Side-chain replacements in a minibinder for a bacterial HEPN domain

The target is a bacterial HEPN domain-containing protein: MARSEQQNSARLFLRKAQEYLDSAEDNLVLERLTVAGGDAVHAGICAKDAFVTALSGTTGKAKDHSRAARELRDVLGSRAVAADAERCLRQLVSAKSEIEYGTGLMSEAKAETLVRRARTLVATAKDIVVLRR

The starting binder: SPLEEARRLYEEMREVLRRLRERGDDEIARRARRLEKLLARLSVQLREAEGGFFDEEEAEKLLRMFRRLAAFVEELVEEEEAAR

Computed backbone of the complex, before any changes:
Amino acid sequence: MARSEQQNSARLFLRKAQEYLDSAEDNLVLERLTVAGGDAVHAGICAKDAFVTALSGTTGKAKDHSRAARELRDVLGSRAVAADAERCLRQLVSAKSEIEYGTGLMSEAKAETLVRRARTLVATAKDIVVLRR
Amino acid sequence: SPLEEARRLYEEMREVLRRLRERGDDEIARRARRLEKLLARLSVQLREAEGGFFDEEEAEKLLRMFRRLAAFVEELVEEEEAAR
């Protein structure tokens, strides 16, 4: 993938991530907690795809989400945010299966936590993709 | 009461968001417009509650929704102030 196509793809992923985060926050306000949690998971994964694409030029290499957090840490390298971003992604990925296939409803506290983790990843993606940090 | 507090939050947020939409940069203004739409959705429920269609539990839930929205509005104010 050419470098200009990398940056275009990264910006598209970031745009999608922002839409999911906005939706997650709206649903948290409206007490649609399971949907808020699901939207937060999608926002975080899209944000990760945005900055991984911007930094490495590859998307979808880690088909297994459990390996995605390690690849995220490797791509971020020595950045101060690397450890926190990895933790945020691990928390979002671990929630994904329960949200999609579990029978329980999302608690308010869990939904708030997932939204905060997604917000952290979207902020990281903006720093890397838009601010070129 | 829950409805009196929710009405107070509505009035405060409406004015704050209008100012952010008008004086914020493009990104701040975009986010202010999104929050204005959500506030408008909640205001419909507030009018219904004030008309007597909500019991106490429903009124308290509505107040929680206004308080969560207020927290997001405050975050936006802080970001706008930091961007100046």

All structures and outcomes here are computed predictions, and none comes from an experiment.

What happens with M to Q at position 65 and A to M at position 71 of the binder?

The pair is predicted to be tolerated, with no clear change. In helix 3, M65 lies against the target's V29 and L30. Glutamine gives up L30 but touches target E31 and hydrogen-bonds to the backbone of V29, perhaps an even trade. Neither residue at 71 makes a lasting contact. The starting design remains the reference, the best so far.

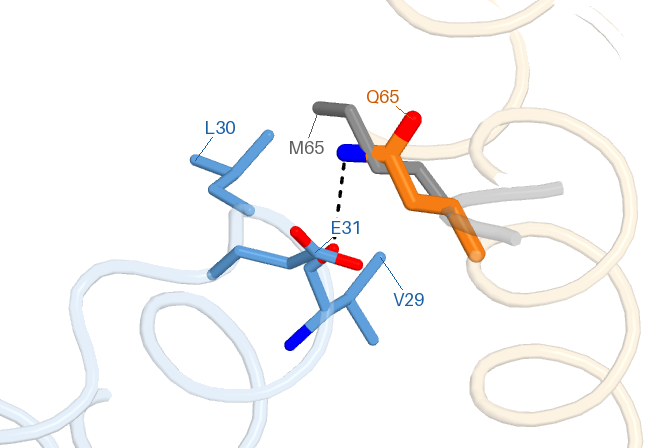
M to Q at position 65, with the old side chain gray, the new one orange and target V29, L30 and E31 blue. Throughout, dashed lines are the polar contacts of just the one model drawn; the description keeps to bonds found in a majority of the models.

How do D to N at position 55 and E to F at position 75 fare?

The modelled interface improves, and this design becomes the reference. Loop position 55 has no stable contact either way. In helix 3, E75 only grazes the target's R119, whereas phenylalanine rests against it, as flat rings often do with arginine. Binder R31 also reaches target Q18, and binder E79 pairs with target K126. The ring is a plausible contributor, though neither replacement is tested alone.

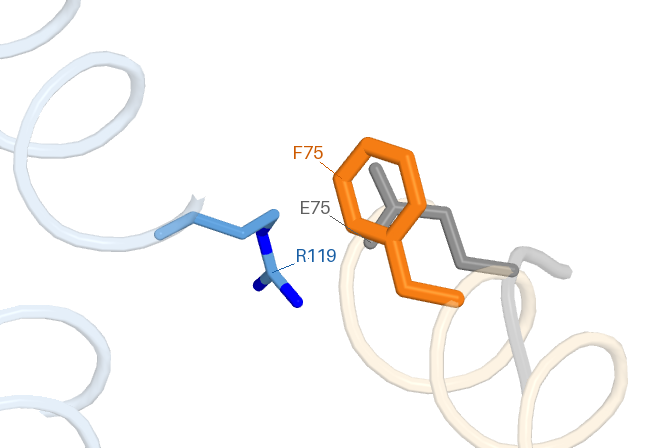
E to F at position 75, beside target R119.

What does F to N at position 72 do?

Predicted affinity decreases, so phenylalanine stays. Its ring, on helix 3, covers the target's E25 and V29, while the smaller, polar asparagine reaches only E25. Binder R34 also loses its salt bridge to E25. The exposed valine probably needs a nonpolar partner.

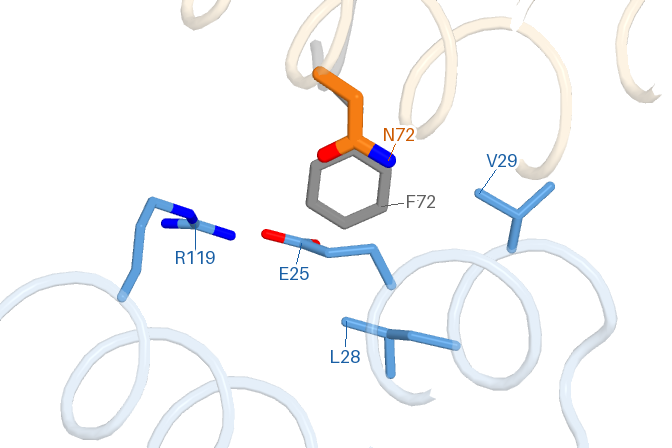
F to N at position 72, with target E25, L28, V29 and R119.

What about R to K at position 31, R to Q at position 34 and R to T at position 68?

This design is inferior by the score and is set aside. In helix 2, K31 forms salt bridges with the target's D22 and E25, while Q34 trades arginine's bridges to target D22, E25 and D26 for a hydrogen bond to D26, still touching D22. In helix 3, T68 stays against target L28 and V29 but loses the bridges to target E31, E108 and E112. Shedding so much charge pairing at once may be costly, but no one replacement can be blamed.

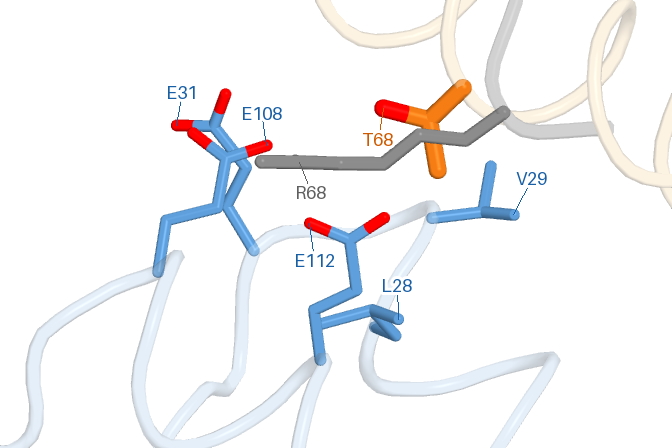
R to T at position 68, with target L28, V29, E31, E108 and E112.

How does the binder respond to R to D at position 31 and R to Q at position 64?

The modelled interface deteriorates, and the reference stands. D31 puts a negative charge near the target's D22, and binder R30 loses its salt bridge there. Q64, in helix 3, drops the bridge to target E31 and merely brushes target E108. Both replacements remove positive charge facing an acidic surface, a likely reason for the decline.

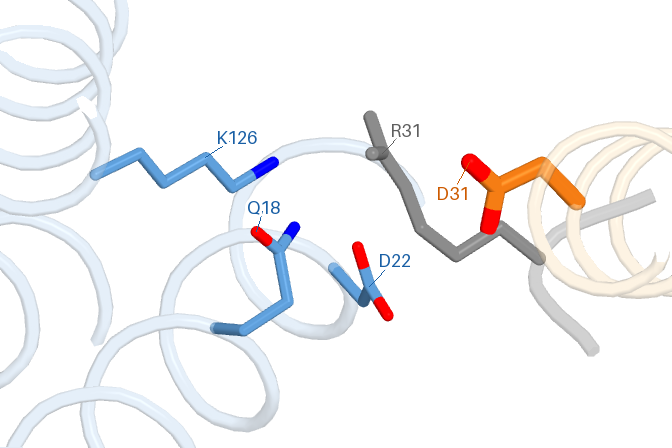
R to D at position 31, with target Q18, D22 and K126.

What follows from K to Y at position 61 and M to F at position 65?

The pair is predicted to be severely damaging and is discarded. In the reference, K61 leans on the target's E31, and M65 on target V29 and L30. The new design cannot be placed reliably, so its contacts are unknown. Rigid rings may fit poorly where flexible chains meet the end of this target helix.

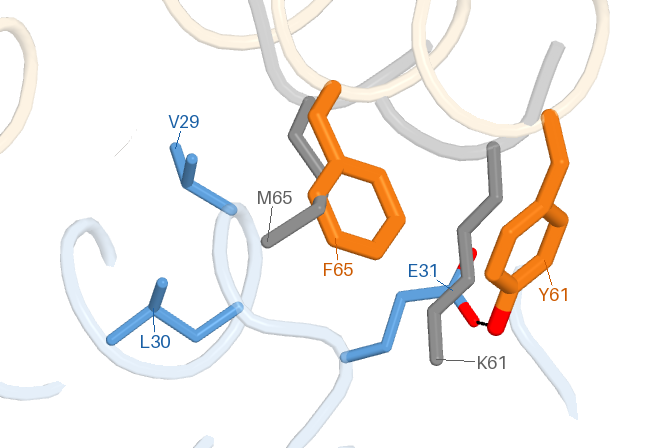
K to Y at position 61 and M to F at position 65, with target V29, L30 and E31.

What is the effect of E to R at position 79?

Predicted affinity decreases sharply, and glutamate is retained. Late in helix 3, E79 forms salt bridges with the target's R119 and K126. Arginine loses both and brings its positive charge close to K126. This patch of the target is basic, so attraction has probably turned into repulsion.

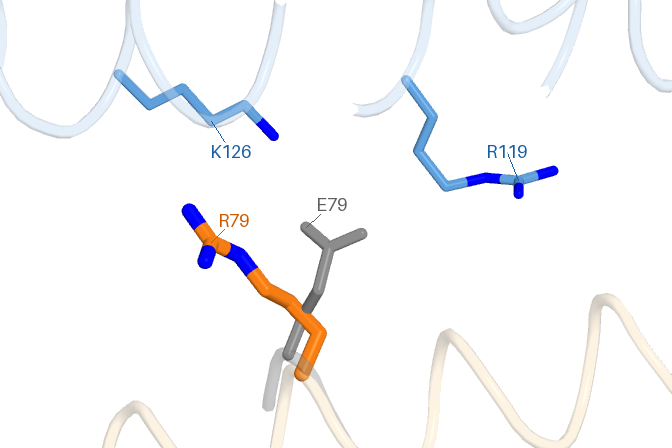
E to R at position 79, with target R119 and K126.

Where do R to G at position 30, R to Q at position 34 and R to M at position 68 lead?

The score is essentially level, and the reference is unchanged. G30 loses the salt bridge to the target's D22, and Q34 hardly reaches that residue, but binder R31 moves over to pair with it. M68 gives up arginine's bridges while lying against target L28, V29 and E112. R31 and the nonpolar contacts may make up for the missing arginines.

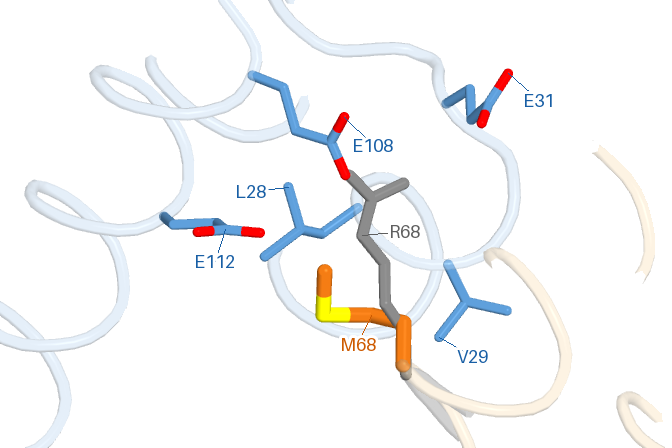
R to M at position 68, with target L28, V29, E31, E108 and E112.

What comes of R to A at position 30, M to Q at position 65 and F to H at position 72?

This design is far inferior by the score and is dropped. It has no dependable modelled placement to compare with R30's bridge to target D22, or with the way M65 and F72 cover target V29. Earlier designs tolerated losing R30 or gaining Q65, so suspicion falls on the polar histidine, although the combination could be responsible.

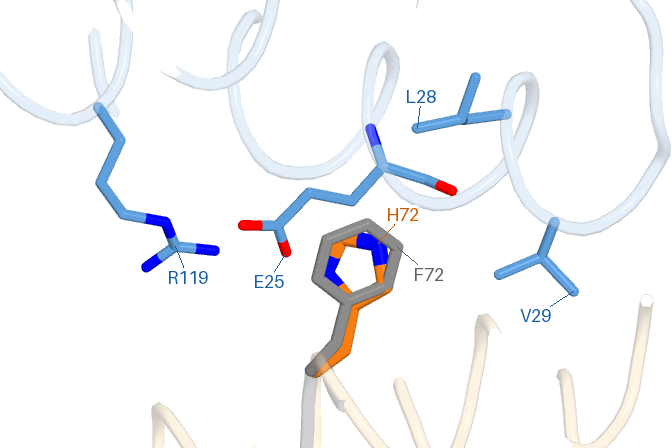
F to H at position 72, overlaid on the reference's pose, with target E25, L28, V29 and R119.

How does R to E at position 64 turn out?

The replacement is predicted to be damaging, so arginine stays. The salt bridge to the target's E31 disappears, and the new glutamate sits near target E108, where like charges should repel. This position appears to prefer a positive side chain.

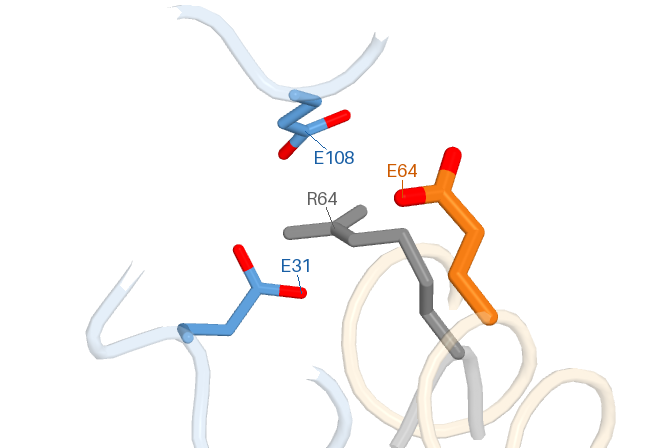
R to E at position 64, with target E31 and E108.

What results from R to Q at position 34, F to H at position 54 and A to M at position 71?

Predicted affinity increases greatly, making this the new reference. Q34 gives up the bridges to the target's D22, E25 and D26, but binder R31 leaves target Q18 and its like-charged neighbor, target K126, to pair with D22 and E25. Neither loop position 54 nor position 71 holds a steady contact before or after. R31's shift may help, but a similar one accompanied no gain earlier, so the contacts do not fully explain the result.

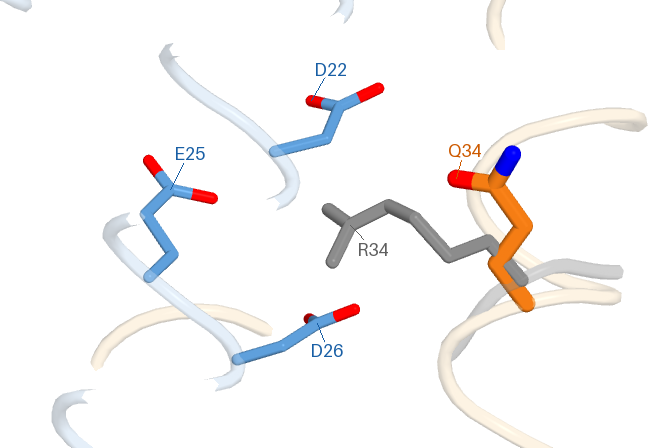
R to Q at position 34, with target D22, E25 and D26.

What do L to F at position 38 and F to M at position 72 bring?

The modelled interface deteriorates badly, and neither is kept. In the reference, L38 of helix 2 nestles against the target's D26, V29 and L30, while F72 spans target E25, L28, V29 and V115. The new binding arrangement is uncertain. Both replacements are nonpolar, which suggests that shape matters here as well as hydrophobicity.

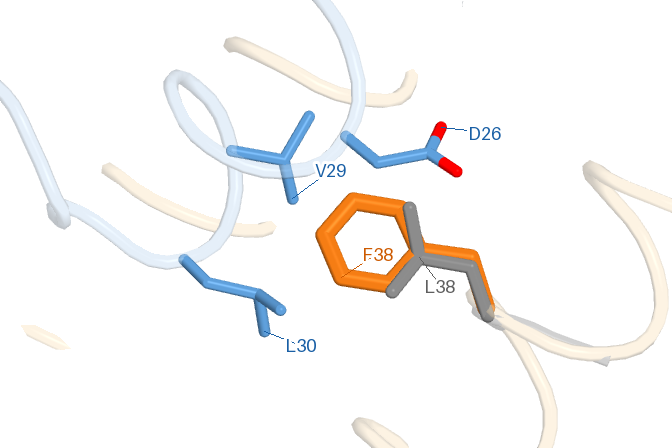
L to F at position 38, overlaid on the reference's pose, with target D26, V29 and L30.

What happens with R to T at position 31 and R to E at position 64?

The score marks this design as far inferior, and the reference holds. R31 had bridged the target's D22, E25 and D26, and R64 target E31 and E108. No trustworthy complex emerges to show new contacts, but the design presumably loses its hold on both acidic patches.

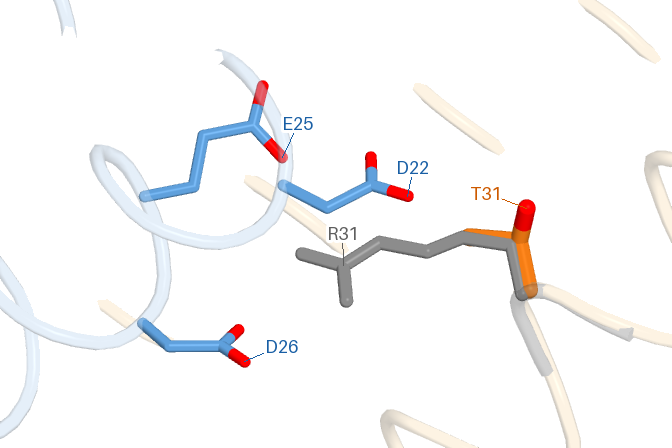
R to T at position 31, overlaid on the reference's pose, with target D22, E25 and D26.

How do Q to E at position 34, R to Q at position 68 and E to M at position 79 perform?

Together they are predicted to be very damaging, and all are rejected. Q34 had skimmed the target's D22, R68 had bridged target E31, E108 and E112, and E79 had paired with target R119. With the new placement unresolved, the cause is uncertain. An acid near D22 and the loss of R119's partner are both candidates.

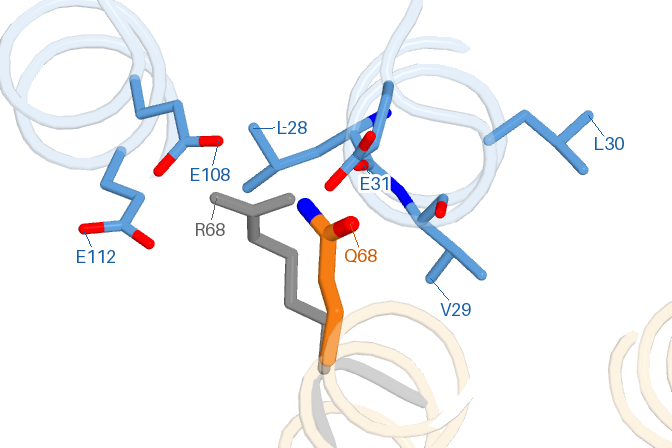
R to Q at position 68, overlaid on the reference's pose, with target L28, V29, L30, E31, E108 and E112.

What about M to F at position 65 and F to W at position 72?

Predicted affinity decreases steeply, leaving the reference in place. M65 had rested on the target's L30 and E31, and F72 on the patch around target V29. The model cannot dock this design with confidence. Bulkier side chains may crowd the interface, and both designs containing F65 fare poorly, though it never appears alone.

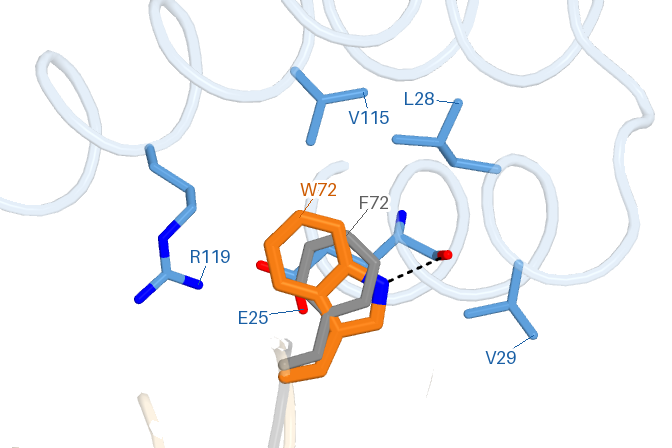
F to W at position 72, with target E25, L28, V29, V115 and R119.

What does R to T at position 68 do on its own?

It is predicted to be advantageous, and this design becomes the reference. Threonine keeps contact with the target's L28 and V29 while surrendering the bridges to target E31, E108 and E112. Binder M71 now settles against E112, perhaps using the space arginine vacates. The earlier, inferior design with T68 lacked M71 and had lysine at 31, so the benefit may depend on the surrounding residues.

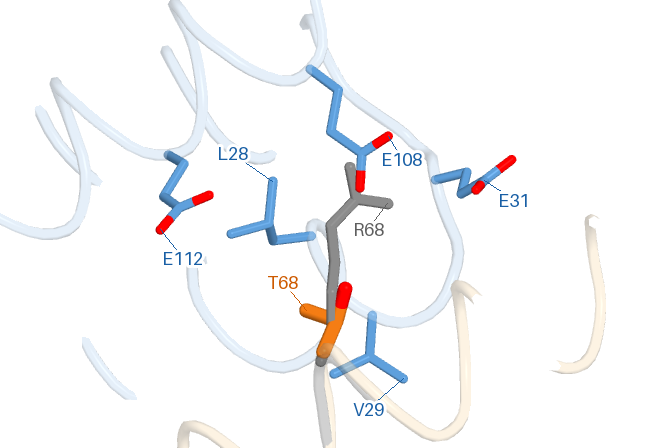
R to T at position 68, with target L28, V29, E31, E108 and E112.

What is the outcome of L to V at position 35?

The modelled interface deteriorates greatly, so leucine stays. L35, in helix 2, only grazes the target's D26, and valine makes no lasting contact. Binder R31 loses its hydrogen bond to the backbone of target D22, and binder M71 leaves target E112. The lost touch at D26 hardly explains so large a drop. Valine, shorter and less suited to helices, may disturb the binder's own packing.

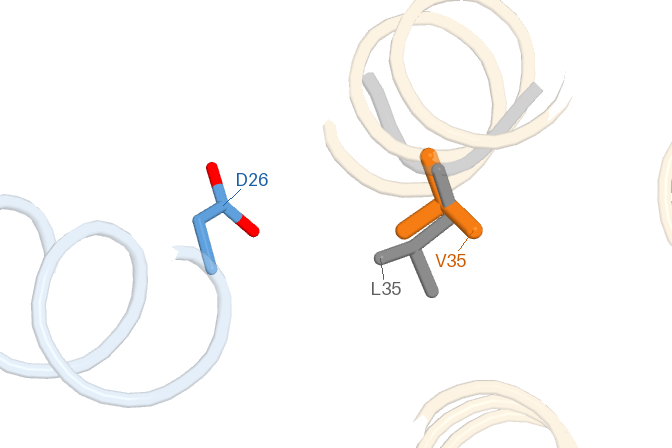
L to V at position 35, beside target D26.

Which design is best overall?

It is the last reference, far superior to the start by the score and with a confidently modelled interface. It carries Q34, H54, N55, T68, M71 and F75: SPLEEARRLYEEMREVLRRLRERGDDEIARRARQLEKLLARLSVQLREAEGGFHNEEEAEKLLRMFRTLAMFVEFLVEEEEAAR

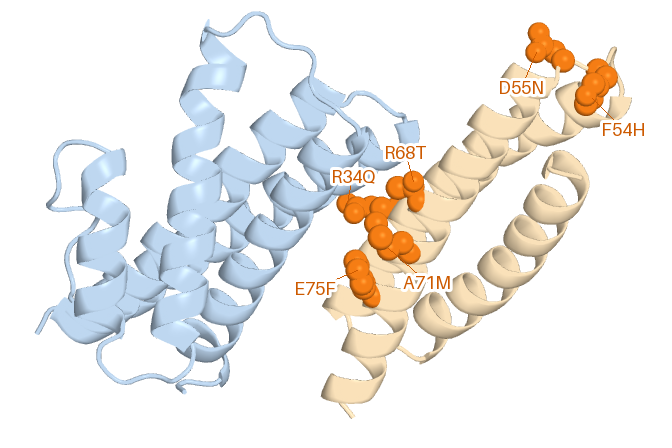
The whole final complex, with the target pale blue, the binder pale orange and the side chains that differ from the start as orange spheres.

What does this target want from a binder?

The predictions favor a closely fitted nonpolar center over the target's L28, V29 and L30, supplied by binder L38, M65, L69 and especially F72, with leucine kept at nearby 35. Around it they favor matched charges: binder R31 for target D22, E25 and D26, binder R64 for target E31 and E108, and binder E79 for target R119, which the ring of binder F75 also covers. Not every salt bridge is needed, since the best design has neutral glutamine at 34 and small threonine at 68, next to M71.

The predictions disfavor a positive charge at 79, a negative one at 64, asparagine at 72 and valine at 35. On the weaker evidence of combined replacements, they also disfavor losing arginine at 31, adding rings at 38, 61 or 65, and other substitutes for phenylalanine at 72.